Researcher: The target is a DUF488 family protein from Alcaligenaceae, possibly a single domain of it: MVGRVFLDRIQNAIHHPAVDHPRVLTDRLWPRGLRKEALGDIQWYKEASPSTELRKVFHAGELDVPAFQIAYTKQLLSEASCLDPLLTLLNNGDITLLTATKDASTSYLSVLKAVLLDRATHRHNVKAP

The starting binder is a nanobody, numbered sequentially along its chain: QVQLVESGGGLVQAGDSLRLSCAASGRTSSSDVMAWFRQAPGKEREFVAAIIIIIGSTYYADSVRGRFTISKDNAKNTVNLRMNSLKSEDTAIYYCAAARLLRVLTPGSASAYDYWGQGTQVTVSS

Here is the predicted structure of the unmutated complex.
Amino acid sequence: MVGRVFLDRIQNAIHHPAVDHPRVLTDRLWPRGLRKEALGDIQWYKEASPSTELRKVFHAGELDVPAFQIAYTKQLLSEASCLDPLLTLLNNGDITLLTATKDASTSYLSVLKAVLLDRATHRHNVKAP
Amino acid sequence: QVQLVESGGGLVQAGDSLRLSCAASGRTSSSDVMAWFRQAPGKEREFVAAIIIIIGSTYYADSVRGRFTISKDNAKNTVNLRMNSLKSEDTAIYYCAAARLLRVLTPGSASAYDYWGQGTQVTVSS
Repeated sequence: MVGRVFLDRIQNAIHHPAVDHPRVLTDRLWPRGLRKEALGDIQWYKEASPSTELRKVFHAGELDVPAFQIAYTKQLLSEASCLDPLLTLLNNGDITLLTATKDASTSYLSVLKAVLLDRATHRHNVKAP
Repeated sequence: QVQLVESGGGLVQAGDSLRLSCAASGRTSSSDVMAWFRQAPGKEREFVAAIIIIIGSTYYADSVRGRFTISKDNAKNTVNLRMNSLKSEDTAIYYCAAARLLRVLTPGSASAYDYWGQGTQVTVSS
């Protein structure tokens, strides 16, 4: 059965021992000040994160949060194969997605979580006439 | 082919609340955008609210922000519009509309929506 998706900060996760499910850092850029040895069994998978172009436009103030969310959702829908490694993990149980962003639950991870869960549990694409 | 059916319209007093529902059937998708528009007599159809189904994000016209709430009920495949603090200016036929997200540039543009319901009348007397 499809697992649950938890969201957290990488800074919190590196101070906790390994859990009984995968933990995946999904940021495109390596977090400042983090050593690779600190990951332990945390995996790094950046292919599903917001694109470089989208990040640049958002940080330049050219997109507000709603427009960013629409654009990122469109990215995930059009590049669906980028989700496959995360979907494989999610189909085998719970997963935790990690970001260096201060508030993981209000970051891009909330969009990624919603799309992952939709893809993993969605029935309409399989049964559409 | 998506069919949209609105319900919940009626005659109410200024200051009252009312809840509209839009039932969607046919080839629906979590990648749809659902919206409410309204048209008062002698006026152009105007945007009221939208929701992006897959992520739950909502958008509102300035004239209704803080008074109206759009929400989805995935179990019933419905989208609701709760309207609080109604004013006589809210009197209109309210239409449910649907579009595919990939075709939407702005949720407030009526031309983005391919499917429309028949409308339900809301009349606010005072």

Modeller: All structures and binding outcomes here are computed, and none has been checked by experiment.

Researcher: The first round is I55V, in the binder's CDR2. What happens?

Modeller: It scores below the starting design. I55 rests against the target's helical residues Q69 and A114, whereas the valine version yields no reliable pose. Valine is one carbon shorter, so lost reach is a plausible but unconfirmed cause.

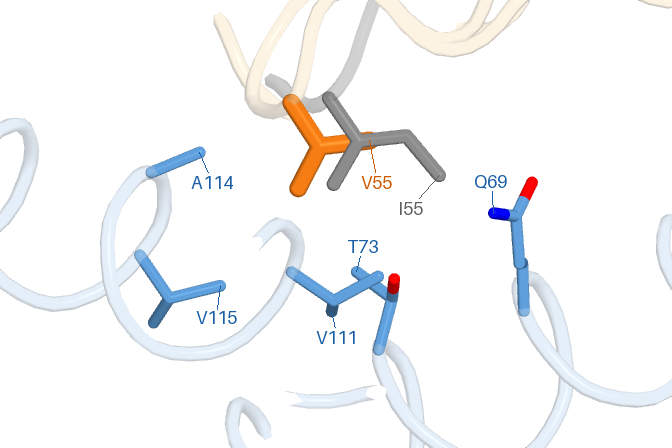
I55V near target Q69, V111 and A114, with the old side chain gray, the new one orange and target residues blue. These views use one predicted model apiece and draw its polar contacts as dashes; a bond that most other predictions lack is treated as absent in the text.

Researcher: What about I55M?

Modeller: Predicted affinity falls. Methionine still meets target Q69 but trades A114 for V111. A flexible, unbranched chain may fit this spot less snugly than isoleucine does.

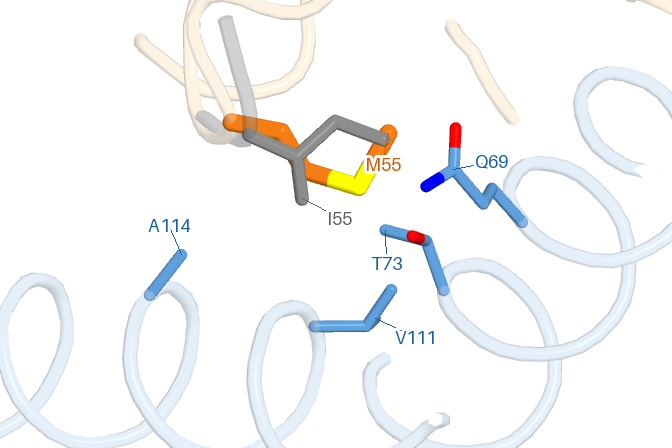
I55M with target Q69, V111 and A114.

Researcher: And L102F, in CDR3?

Modeller: It is predicted to bind more tightly and becomes the best design so far. Both side chains lie against target K74, but a ring may cover more of lysine's hydrocarbon stem. Binder P107 also gains contact with target P66, although binder S30 loses its hydrogen bond to target D118 and binder I54 leaves target V115.

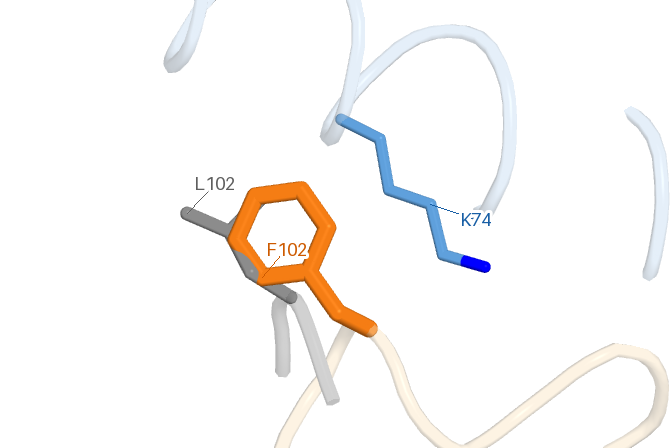
L102F beside target K74.

Researcher: Keeping F102, how does Y59W in CDR2 fare?

Modeller: It scores below the best design so far. Y59 sits against target P66 and hydrogen-bonds to Q69. Tryptophan keeps only the proline contact, and its larger ring may be awkward to accommodate.

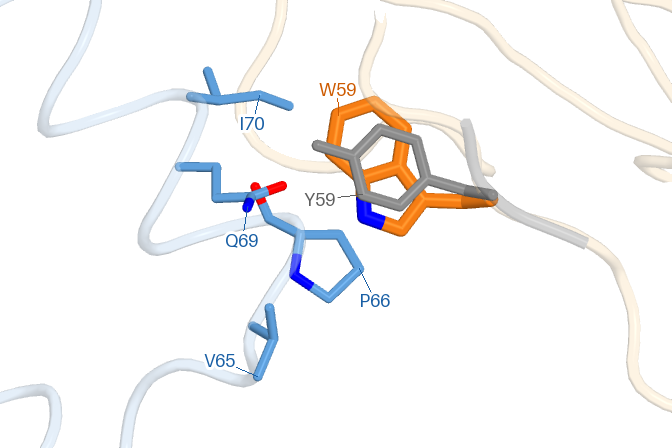
Y59W with target P66 and Q69.

Researcher: What does L101V do in CDR3?

Modeller: It is predicted to be harmless but brings no gain, so leucine stays. L101 presses against target T73 and K74, while the shorter valine only grazes those and I70 and L77. The binder's S30 and I54 recover their contacts with target D118 and V115, which may compensate.

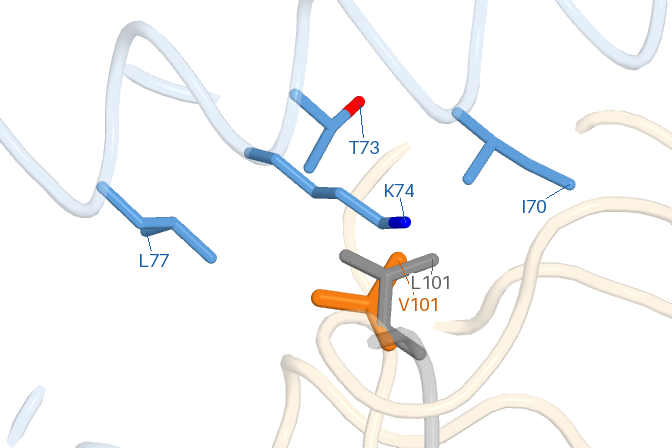
L101V among target I70, T73, K74 and L77.

Researcher: And L101Y?

Modeller: Predicted affinity falls sharply. Leucine's fit against target T73 and K74 gives way to a model with no dependable pose. Tyrosine may be too bulky to sit against this helix.

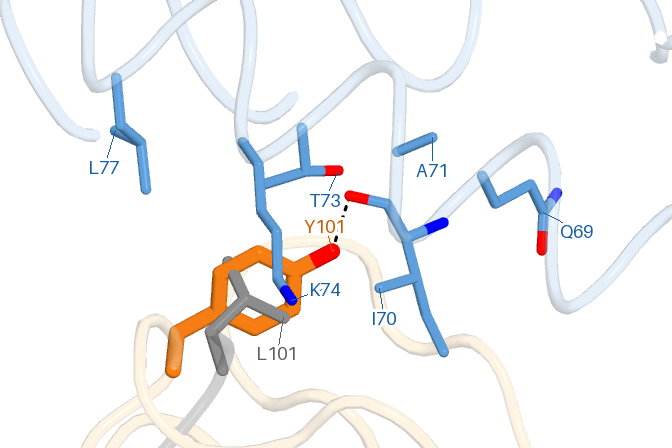
L101Y with target I70, T73, K74 and L77.

Researcher: Back in CDR2, what about Y59I?

Modeller: It scores about level with the best design so far, and tyrosine is retained. Isoleucine still touches target P66, but the hydrogen bond to Q69 goes, as does binder P107's contact with P66. That bond therefore seems dispensable, and its loss alone is unlikely to explain the tryptophan result.

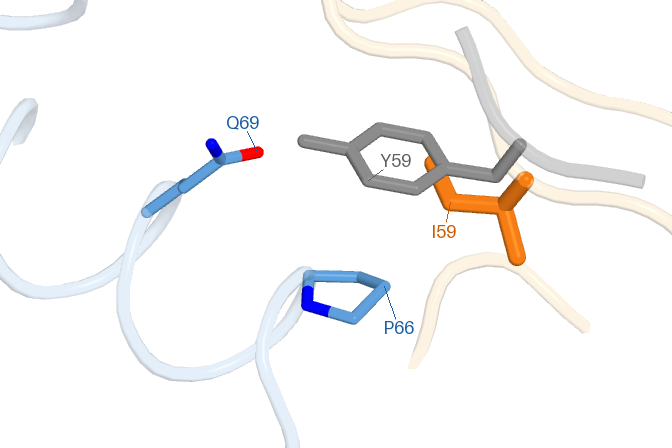
Y59I beside target P66 and Q69.

Researcher: Next is T106H, in CDR3.

Modeller: This mutation is predicted to be helpful and is carried forward. Threonine only brushes target A67 and I70, whereas histidine hydrogen-bonds to D64 in a target loop. Its ring nitrogen can donate to a carboxylate, which probably helps anchor CDR3. Binder V104 also settles against target I70.

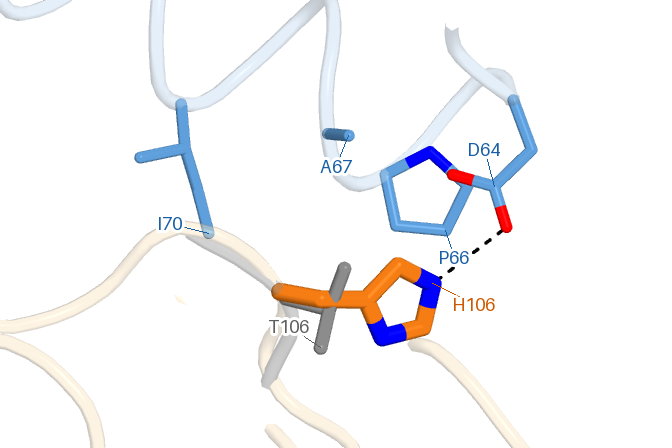
T106H with target D64, A67 and I70.

Researcher: With F102 and H106 in place, what does L101T do?

Modeller: It scores far below the best design so far. Threonine keeps leucine's contact with target K74 but loses T73. Similarly sized valine is tolerated in the earlier round, so the likely problem is a polar hydroxyl where the target favors hydrocarbon.

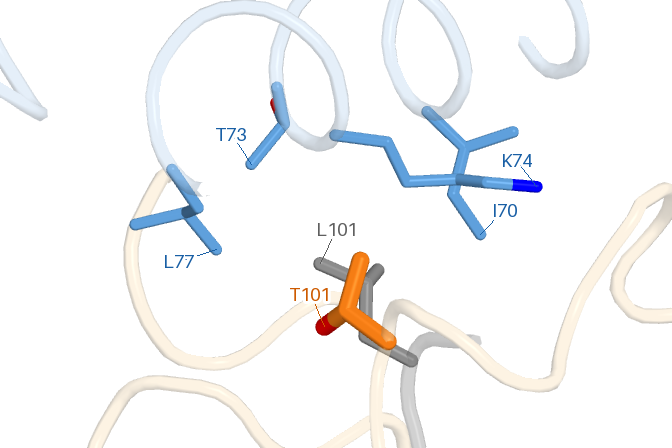
L101T near target T73 and K74.

Researcher: How about H106N?

Modeller: The design is predicted to bind more weakly. The hydrogen bond to target D64 disappears, and asparagine finds no lasting partner. It can donate hydrogen bonds too, so histidine's reach or geometry seems to matter.

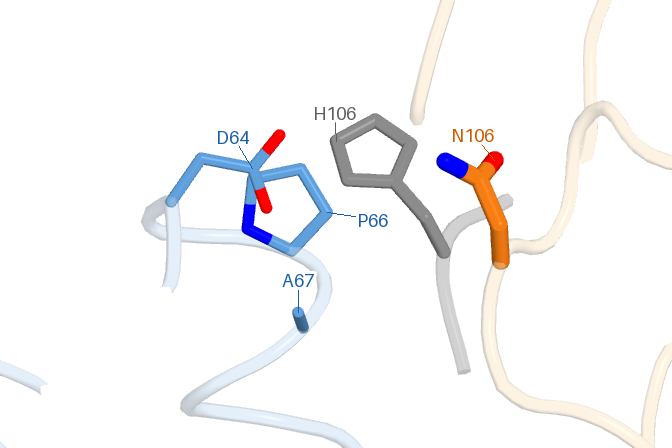
H106N with target D64, P66 and A67.

Researcher: What happens with its CDR3 neighbor, L105K?

Modeller: Predicted affinity rises, making this the best design so far. Leucine and lysine alike only skim target A67, I70 and K74, so the contacts don't explain the gain. A charged side chain may simply suit a position with so little packing.

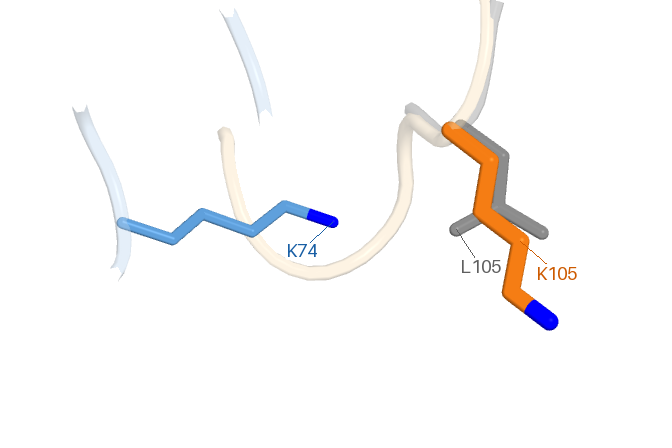
L105K near target K74.

Researcher: Carrying K105 forward, what about I55Y?

Modeller: It is predicted to be very harmful. In this background I55 nestles against target V111 and A114. Tyrosine keeps A114, leaves V111 and spreads to T73, V115 and D118, while binder L101 loses target T73. The ring reaches more of the target but may disturb the neighboring packing.

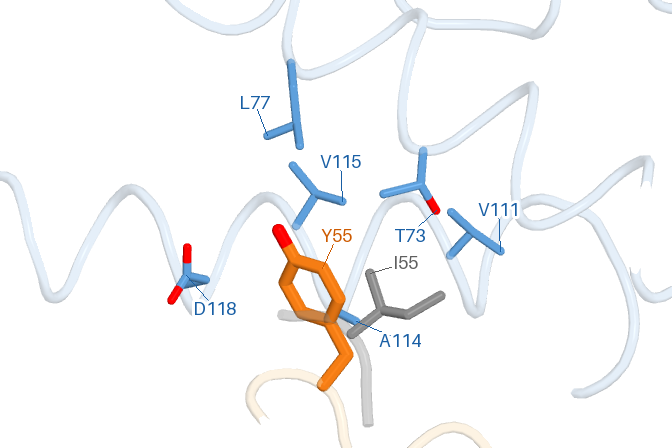
I55Y among target T73, V111, A114, V115 and D118.

Researcher: And the pair I55L+L101T?

Modeller: Together they score far below the best design so far. L55 keeps target V111 but loses A114, and T101 keeps target T73 but loses K74. Binder F102 does gain target L77. Since L101T alone is strongly unfavorable in an earlier round, it could account for the drop, leaving the effect of I55L unknown.

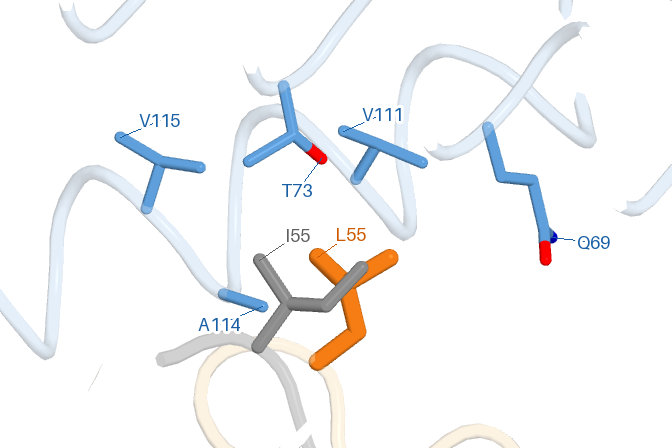
The I55L mutation with target Q69, V111 and A114.

Researcher: How does I54M+F102Y, spanning CDR2 and CDR3, compare?

Modeller: That design is predicted to bind more weakly. Methionine meets target L77 and D118, as isoleucine does here. Tyrosine, like phenylalanine in this background, makes only glancing contact with target K74, and binder L101 gains target I70. These contacts don't account for the decline, and neither mutation can be singled out.

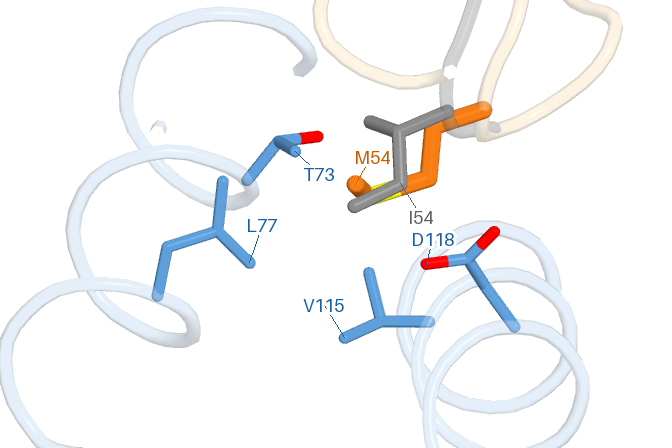
The I54M mutation with target L77, V115 and D118.

Researcher: What about S31D+L101I, in CDR1 and CDR3?

Modeller: The pair scores above the best design so far, and both are kept. S31 has no stable target contact, and aspartate just grazes target L77. Isoleucine at 101 holds target T73 and exchanges K74 for I70, while binder F102 gains target L77. Better hydrophobic packing along the helix is plausible, but the credit can't be divided between the mutations.

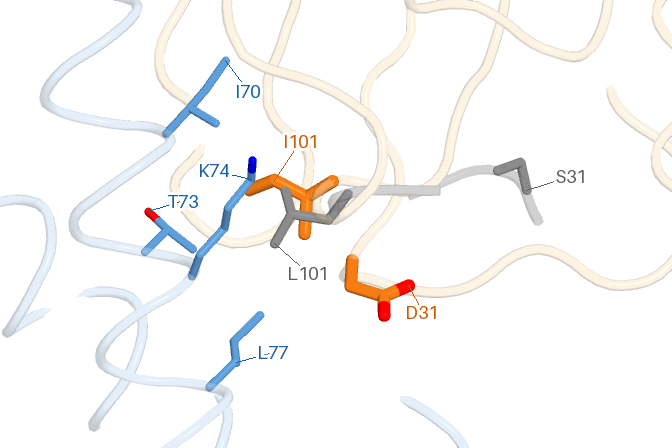
L101I and S31D with target I70, T73, K74 and L77.

Researcher: On that design, what does Y59R do?

Modeller: Predicted affinity drops steeply. Arginine forms a salt bridge with target D64 but gives up tyrosine's contacts with P66 and Q69. Both tyrosine and the tolerated isoleucine cover P66, so that packing may be worth more than the charge pair.

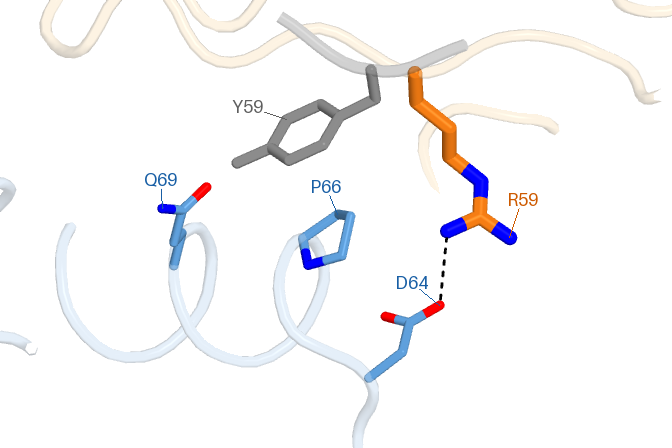
Y59R with target D64, P66 and Q69.

Researcher: Which design is best overall?

Modeller: The one carrying S31D+L101I+L102F+L105K+T106H, which scores far above the start and has a confidently predicted interface: QVQLVESGGGLVQAGDSLRLSCAASGRTSSDDVMAWFRQAPGKEREFVAAIIIIIGSTYYADSVRGRFTISKDNAKNTVNLRMNSLKSEDTAIYYCAAARIFRVKHPGSASAYDYWGQGTQVTVSS

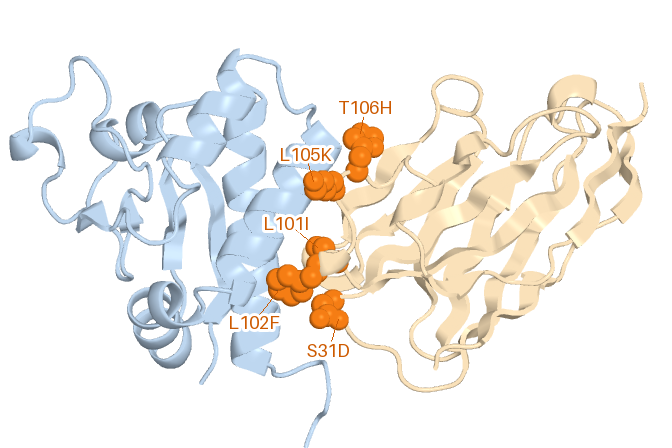
The final complex, with the target pale blue, the binder pale orange and side chains that differ from the start as orange spheres.

Researcher: So what does this target want from a binder?

Modeller: The predictions favor closely fitted hydrophobic side chains over its helices, supported by hydrogen bonds. In CDR2, binder I52 covers target I70, I54 meets V115 and D118, and I55 fits against Q69, V111 and A114. Binder S57 and Y59 hydrogen-bond to target Q69, though at 59 covering P66 without excess bulk seems to matter more.

In CDR3, they favor a medium aliphatic residue at 101 against target I70 and T73, phenylalanine at 102 against K74 and L77, and histidine at 106 bonding to D64. Binder V104 touches target I70 and hydrogen-bonds through its backbone to K74, while P107 covers P66 and I70. Lysine is preferred to leucine at 105, despite little contact.

The predictions argue against valine, methionine or tyrosine at binder position 55, threonine or tyrosine at 101, asparagine at 106, and tryptophan or arginine at 59. A new salt bridge or a wider footprint is not expected to help here if it costs the existing hydrophobic fit.